# Interface edits in a minibinder against a CENP-V/GFA domain-containing protein

The target is a CENP-V/GFA domain-containing protein.

Target sequence: MRRLAGGCLCGTVGYDVADAFGYAMNCHCGQCRRATGSAFKPFAGIERQHLRLTQGADALLIHGDPGQAHDVHCGRCGSLLWSVVRENAWVHVTLGTLIDVPSIRPQMHIFVGSRAAWHEIADDLPQFEAFPA

Starting binder sequence: GSEEEFGEGMSDEEIYEFFMHLAENSNMSPKAKKKFREKLDELRKKGKLTPMEAFDLQEAFVAQDVKARENQ

Co-folded model of the target and the binder:
């Protein structure tokens, strides 16, 4: 199976992941906007076992409790690389940190009630107020 | 806050639409998509379509499809 390379802005942290994401979407919630500094977080979900850290393990910065859902950044440049979710079973990879182009594309927008007032969604993708837990 | 928390107000139709769209536009094999749709329809018909069951179903089908493709 094809593997996708990814990494942070400064190049310190690198990872790869199977090109087998189960879903991809744009999250407009306030936490995602602040974590990325962007209008939304584009992400794709896959089981954690399919993501491998390839370098920079000692440079990771964890935001949140490691036993709960949490965010994994590069501790040098701040890039949000992935989030750990679903009781450590899944990761949400931040699409902007992929170097190789994934076969999946974002399929929808979620938490659109919290979207940035200065950004308009210009595509025809479905929009949802929430994300099923 | 709680902005990433799932809202409990999704109707059965909203849950169905969400996961049907997710599956139909995924990279799962055509066979896996068809089986997922059939199972989602079955849950809806039985009145057992909840957000948790639908999401667990989707995750299971994705994992199974990945495993099947690795064995090809």
């Amino acid at each position: 199976m094809r593997r996708l390379a990814g990494g942070c802005l400064c190049g310190t942290v690198g990872y790869d992941v199977a090109d087998a994401f189960g879903y991809a979407m744009n999250c407009h919630c306030g936490q995602c906007r602040r974590a990325t500094g962007s209008a939304f977080k584009p992400f794709a979900g896959i089981e954690r076992q399919h993501l491998r850290l390839t370098q920079g393990a000692d440079a990771l910065l964890i935001h949140g409790d490691p036993g709960q859902a949490h965010d994994v950044h590069c501790g040098r440049c701040g890039s949000l690389l992935w989030s750990v979710v679903r009781e450590n079973a899944w990761v949400h990879v931040t699409l902007g940190t992929l170097i190789d182009v994934p076969s999946i594309r974002p399929q929808m927008h979620i938490f659109v009630g919290s979207r940035a007032a200065w950004h308009e969604i210009a595509d025809d993708l479905p929009q949802f107020e929430a994300f099923p837990a | 806050g709680s902005e990433e928390e799932f809202g409990e107000g999704m109707s059965d139709e909203e849950i169905y639409e969400f996961f049907m769209h997710l599956a139909e536009n995924s990279n799962m094999s055509p066979k896996a998509k068809k089986k997922f749709r059939e199972k989602l329809d079955e849950l809806r018909k039985k009145g057992k379509l909840t957000p948790m069951e639908a999401f667990d179903l989707q995750e299971a089908f994705v994992a199974q499809d990945v495993k099947a493709r690795e064995n090809q």

All structures and binding effects described here come from computation rather than measurement.

## The binder's helices and adjoining loops

In step 1, V66I seems to diminish predicted affinity relative to the parent, meaning the best design so far, here the starting sequence. The edit slightly enlarges a branched side chain on binder helix 3. Neither design docks reliably, so contacts cannot explain the loss.

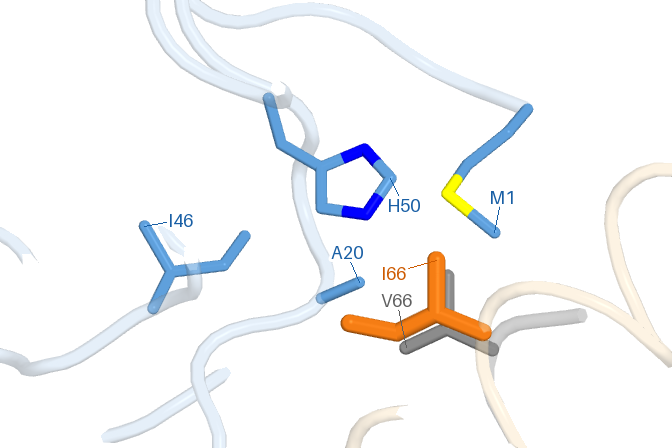
V66I near target Met1, Ala20, Ile46 and His50, with the old side chain in gray, the new one in orange and target residues in blue. Each close-up shows one of several predicted models, with close polar atoms joined by dashes; the description keeps to bonds found in a majority of the models.

Step 2 combines F18V, F19W, E59F and V62L, and in terms of predicted binding it is a setback from the parent. The edits redistribute hydrophobic bulk on helices 1 and 3 and remove a negative charge, but there is still no dependable pose to interpret.

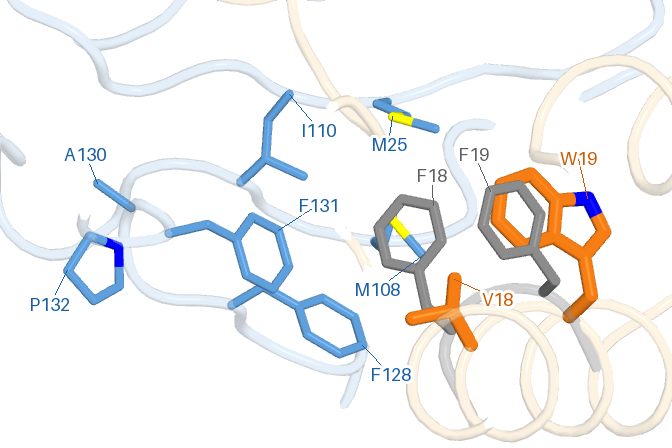
F18V and F19W, with target residues including Met25, Met108, Ile110 and Phe128.

If F6V, F19D and L22V are tested together, as in step 3, they are expected to come out behind the parent. All reduce hydrophobic surface, in the binder's N-terminal loop or helix 1, although without a settled pose the cause is unknown.

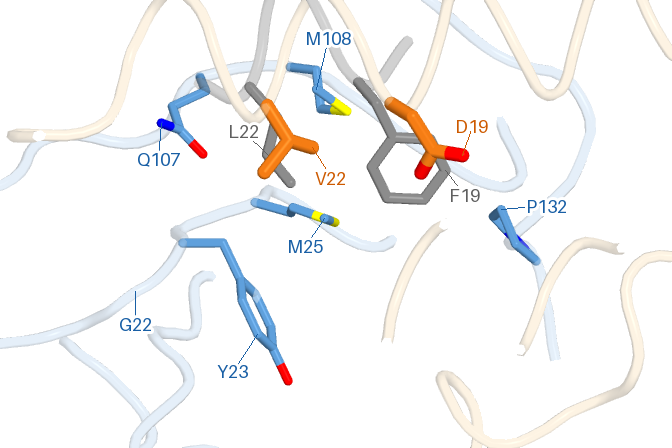
L22V and F19D, with target residues including Tyr23, Met25, Met108 and Pro132.

In the presence of F6L, step 4, modelled binding appears diminished. The binder loop loses an aromatic ring but stays hydrophobic. Docking remains too uncertain to suggest a reason, and the starting sequence remains the parent.

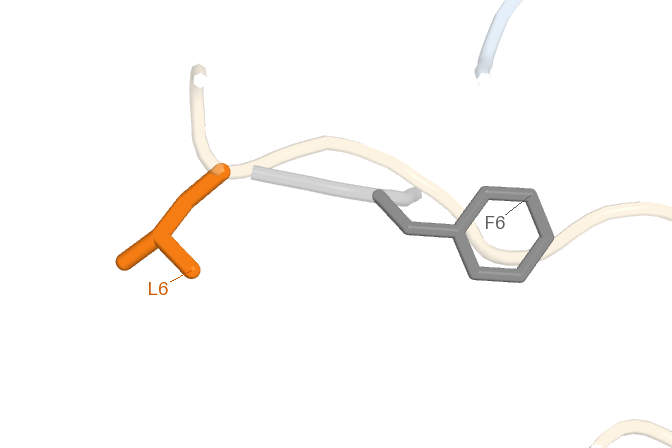
F6L, with the old binder laid onto the new pose and no target residue near enough to draw.

In step 5, it seems that E17R, N25G and N27Q, when placed in the parent, are favorable to predicted binding. A defined pose now emerges. Binder Gln27, in the loop after helix 1, hydrogen-bonds to the backbone of target Asp19 and Phe21 and rests against target Ala20 and Ile104. Binder Gly25 only grazes target Ile104 and Gln107, and binder Arg17 makes no persistent contact.

Glutamine is one methylene longer than asparagine, which may bring its amide within reach of the target backbone, but no edit is isolated here. All three are carried forward.

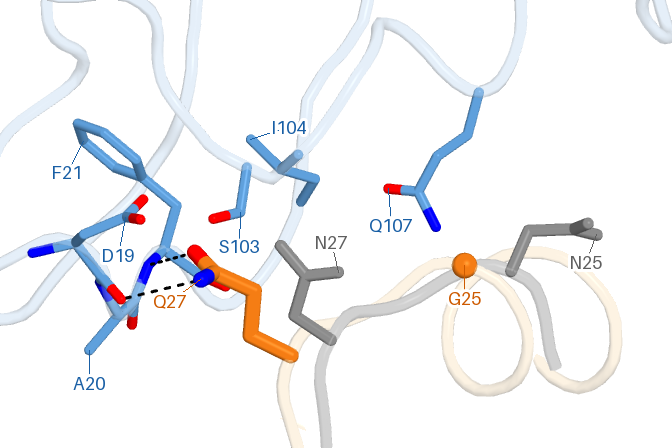
N27Q and N25G, with target residues including Asp19, Phe21, Ile104 and Gln107.

## The contact faces of helices 1 and 3

Step 6, V66Q, is predicted to be strongly unfavorable for binding. In the parent, binder Val66 sits against target Met1, Ala20 and His50, and with glutamine the binder no longer docks reliably. This largely nonpolar patch probably suits a compact hydrocarbon better than a flexible amide that needs hydrogen-bond partners.

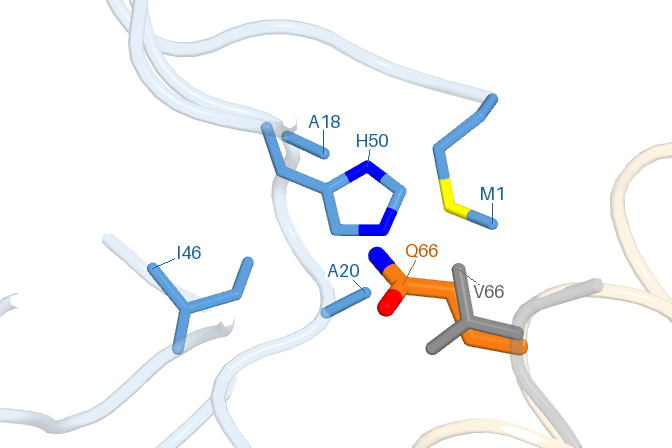
V66Q, with target residues including Met1, Ala20, Ile46 and His50.

In step 7, E14D, F18S and E59N together seem to diminish predicted affinity sharply. The parent's Phe18 lies on a hydrophobic patch of target Met108, Ile110, Phe128 and Phe131, which its Glu14 merely brushes. Its Glu59 forms a salt bridge with target Arg86 and leans on target Trp90. Serine cannot fill the space of a ring and asparagine carries no charge, so either change could explain why the pose is lost.

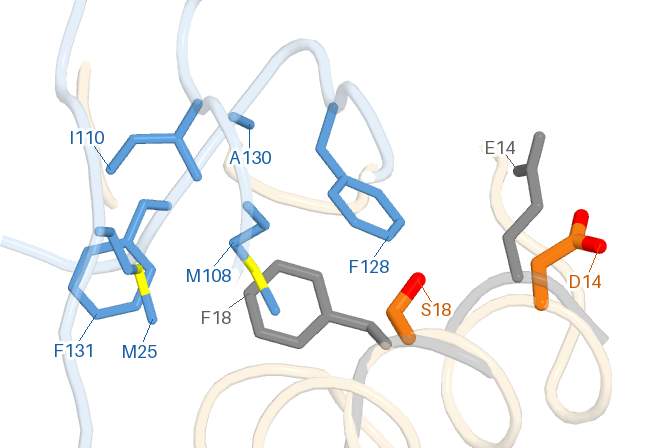
F18S and E14D laid onto the parent's pose, with target residues including Met108, Ile110, Phe128 and Phe131.

In terms of computed binding, G25P in step 8 is a large setback from the parent. Binder Gly25 touches target Ile104 and Gln107 only lightly, so its contacts hardly explain the loss of a defined pose. Proline restricts the backbone and lacks an amide hydrogen, and it may distort the end of helix 1 that leads into binder Gln27.

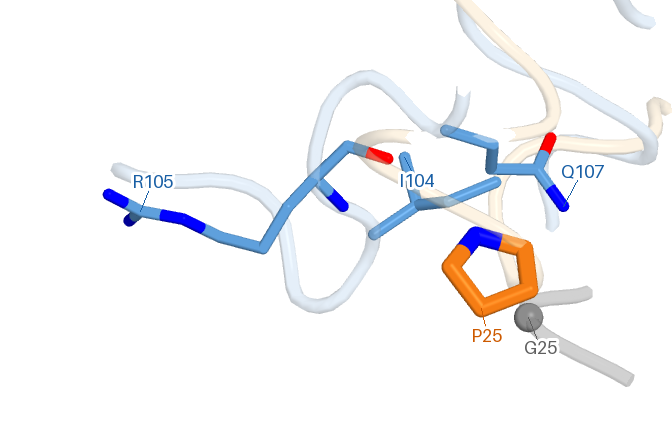
G25P laid onto the parent's pose, with target Ile104, Arg105 and Gln107.

Step 9 tests E5D, S26Q, E59D and A63L, a set expected to come out far behind the parent. Binder Glu5 and Ser26 have only glancing contacts beforehand, whereas binder Glu59 pairs with target Arg86 and binder Ala63 sits against target Glu47. The variant has no reliable pose. Aspartate may be too short to preserve the salt bridge, or leucine too bulky for the space alanine occupies.

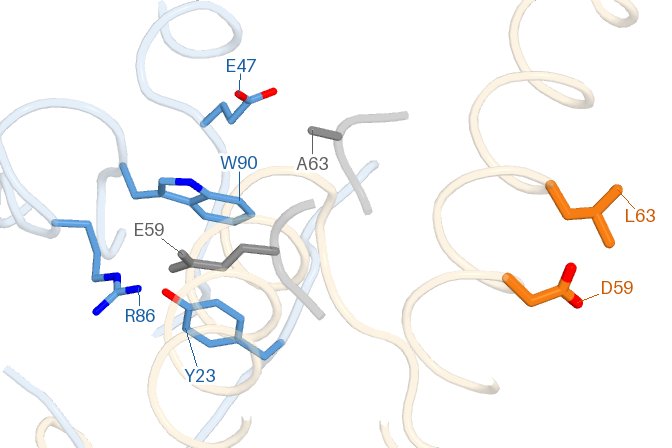
E59D and A63L laid onto the parent's pose, with target Tyr23, Glu47, Arg86 and Trp90.

## Helix 1 and its flanking loops

In the presence of Q27S, step 10, predicted binding appears essentially unaffected. Binder Ser27 hydrogen-bonds to the backbone of target Ala20 and Phe21, where glutamine reaches Asp19 and Phe21, and its main chain also bonds to that of Phe21. Binder Ser26 settles against target Gly22, while binder Ser2 loses a hydrogen bond to target Gln31 and binder Phe18 and Phe55 leave target Phe131. The gains and losses may cancel, and the parent keeps Gln27.

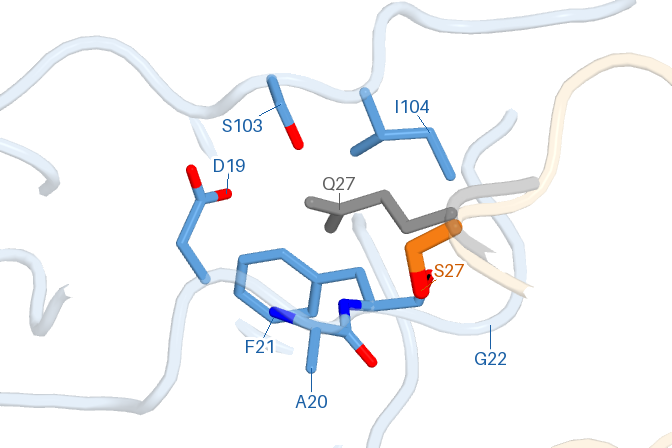
Q27S, with target residues including Asp19, Ala20, Phe21 and Gly22.

In step 11, it seems that H21I, placed in the parent, favors modelled binding. Binder His21 hydrogen-bonds to the backbone of target Gln107 and lies against that residue and target Pro126. Isoleucine gives up the side-chain bond and packs against target Met108, Pro126 and Phe128, while binder Gln27 loses contact with target Ile104. Covering more of the hydrophobic patch beside binder Phe18 plausibly outweighs these losses. H21I is carried forward.

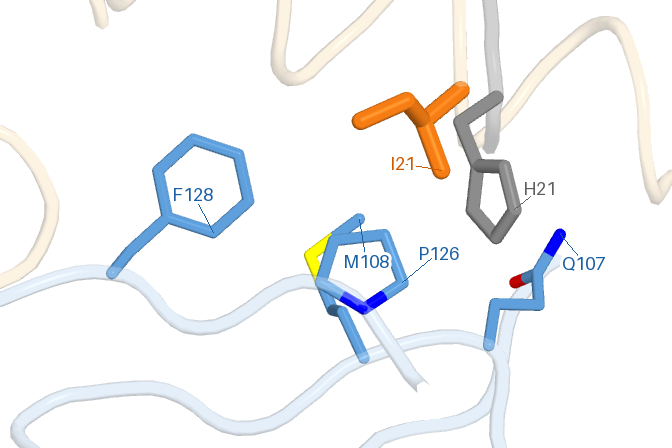
H21I, with target Gln107, Met108, Pro126 and Phe128.

Step 12, combining F18Y, L22M and V62N, is computed to be highly unfavorable for binding. The parent's Phe18 and Leu22 both contact target Met25 and Met108, and its Val62 rests on target Gly22 and Trp90. The variant cannot be placed with confidence. Burying a tyrosine hydroxyl or an asparagine amide on these nonpolar surfaces could be costly, although a role for the methionine is not excluded.

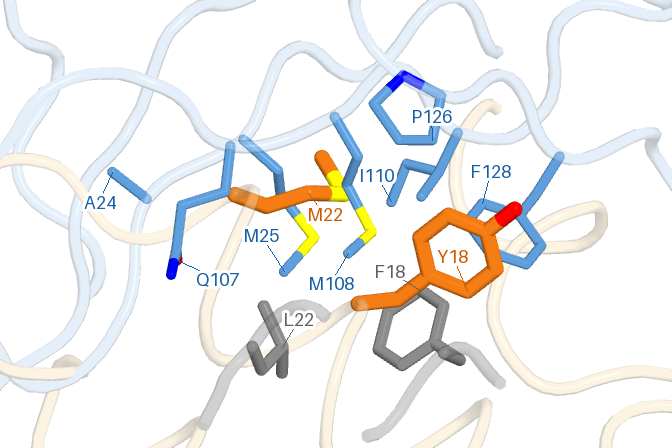
F18Y and L22M laid onto the parent's pose, with target residues including Met25, Met108, Ile110 and Phe128.

In step 13, S2I, G9M, E14W and R17W seem to diminish expected affinity greatly. In the parent, binder Ser2 skims target Gln31, binder Glu14 and Arg17 lie at the edge of target Phe128, and binder Gly9 has no lasting contact. Such light contacts do not explain why the pose disappears. The bulkier side chains may crowd the rim of the interface or disturb the binder's own structure.

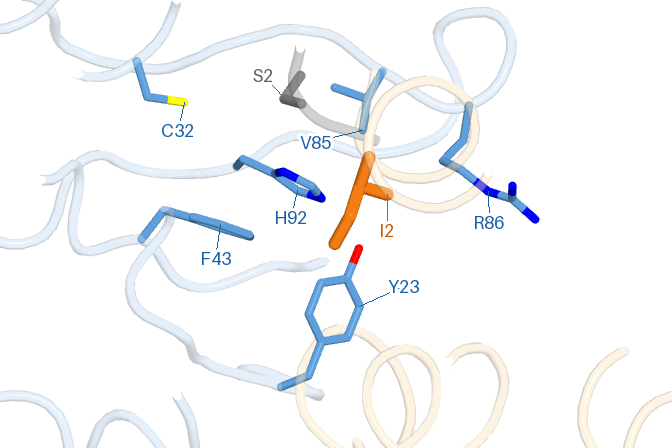
S2I laid onto the parent's pose, with target residues including Tyr23, Cys32, Phe43 and Arg86.

## Along helix 3

Step 14 introduces E14D, M52I, D56A and V62R, and in terms of predicted binding it falls far below the parent. Binder Glu14 and Met52 are peripheral, but binder Asp56 forms a salt bridge with target Arg86 that alanine cannot make. Arginine at binder position 62 also brings a long, charged side chain to where valine meets target Gly22 and Trp90. Either change might account for the loss of reliable docking.

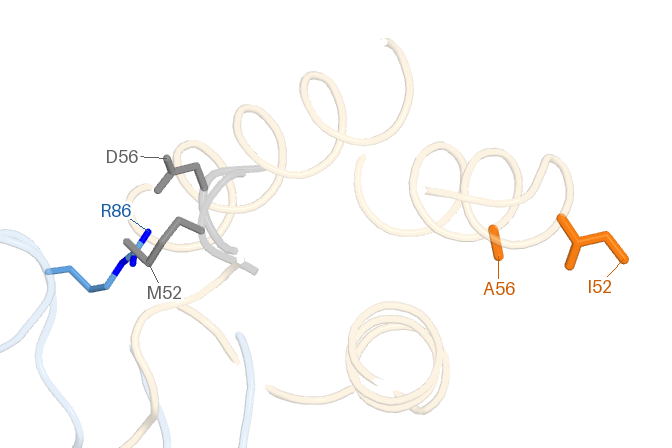
M52I and D56A laid onto the parent's pose, with target Arg86.

Tested alone in step 15, Q58H is predicted to come out ahead of the parent. Binder Gln58 hydrogen-bonds to the backbone of target Gly22, whereas histidine lies against target Tyr23. Farther along the helix, binder Val66 regains contact with target Met1. The imidazole may suit this site because it offers a flat ring to the tyrosine while remaining able to form hydrogen bonds. Q58H is retained.

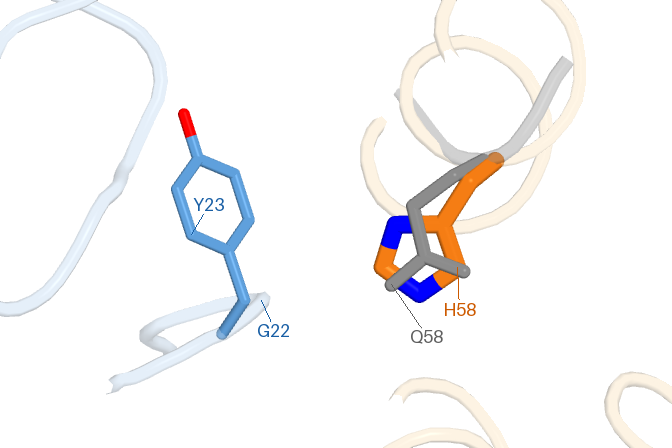
Q58H, with target Gly22 and Tyr23.

In step 16, it seems that E8K, L22A, F55M and V66I, placed together in the parent, are favorable to computed binding. Binder Ile66 keeps valine's contacts and also reaches target Ile46. Binder Ala22 retains a backbone hydrogen bond to target Gln107 but gives up leucine's packing against target Tyr23 and Met108. Binder Met55 stays on target Arg86 while losing target Tyr23 and Phe131, and binder Lys8 just reaches target Ala130.

Elsewhere, binder Ser26 meets target Gly22, binder Gln27 gains hydrogen bonding and packing with target Asp19, and binder Pro51 leaves target Pro132. Smaller side chains may let the loop seat more closely, but no single edit can be credited. All four are carried forward, including V66I, which is unfavorable alone in the starting sequence.

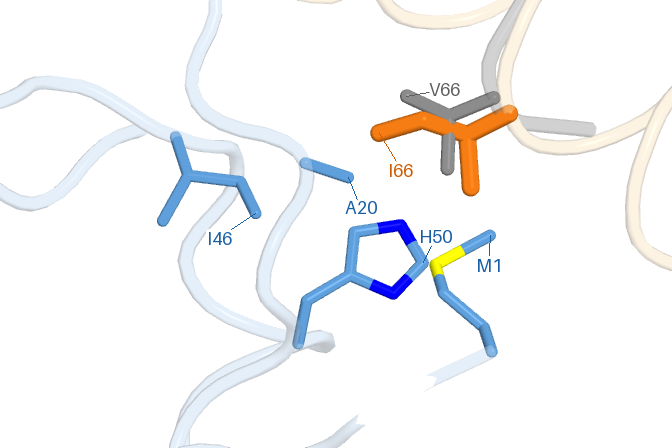
V66I, with target Met1, Ala20, Ile46 and His50.

In the presence of F19L, M52Q and E59M, step 17, predicted binding appears greatly diminished. Binder Met59 still lies against target Arg86 and Trp90 but cannot form the salt bridge. Binder position 19 has no persistent target contact in either design, and position 52 loses a faint one with target Arg86. The pose shifts, and binder Gln27 separates from target Asp19. The missing charge is a plausible cause, though the other edits may contribute.

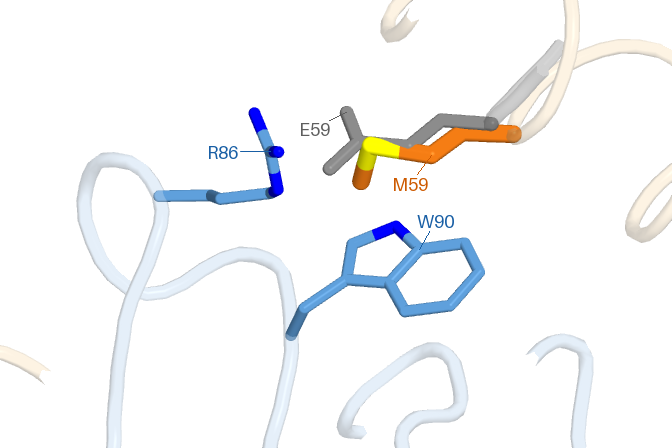
E59M, with target Arg86 and Trp90.

## The whole interface

The best design overall is that of step 16, which carries E8K, E17R, H21I, L22A, N25G, N27Q, F55M, Q58H and V66I. It is predicted to bind far better than the starting sequence, and its interface is modelled with confidence.

Final binder sequence: GSEEEFGKGMSDEEIYRFFMIAAEGSQMSPKAKKKFREKLDELRKKGKLTPMEAMDLHEAFVAQDIKARENQ

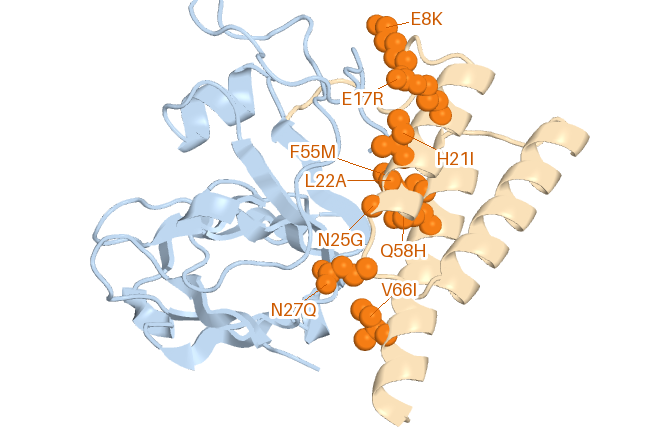
The final complex, with the target in pale blue, the binder in pale orange and side chains that differ from the start as orange spheres.

On binder helix 1, the predictions favor nonpolar side chains, Phe18 and Ile21, over the patch formed by target Met25, Met108, Ile110, Pro126 and Phe128. Alanine suffices at binder position 22, whose backbone bonds to target Gln107. In the following loop, they favor a polar residue at position 27 that can hydrogen-bond to the target backbone from Asp19 to Phe21, with glutamine and serine faring about equally where compared.

On binder helix 3, the favored design presents acidic Asp56 and Glu59 to target Arg86. It has histidine at position 58, which in the final model hydrogen-bonds to the backbone of target Gly22. Compact nonpolar binder residues complete this face: Val62 against target Trp90, Ala63 against target Glu47, and Ile66 against target Met1, Ala20, Ile46 and His50.

Single edits argue most clearly against proline at binder position 25 and glutamine at 66. With less certainty, because the edits come in groups, the predictions also disfavor polar groups at binder positions 18 and 62, loss of the acids at 56 and 59, and bulky hydrophobic residues around the rim.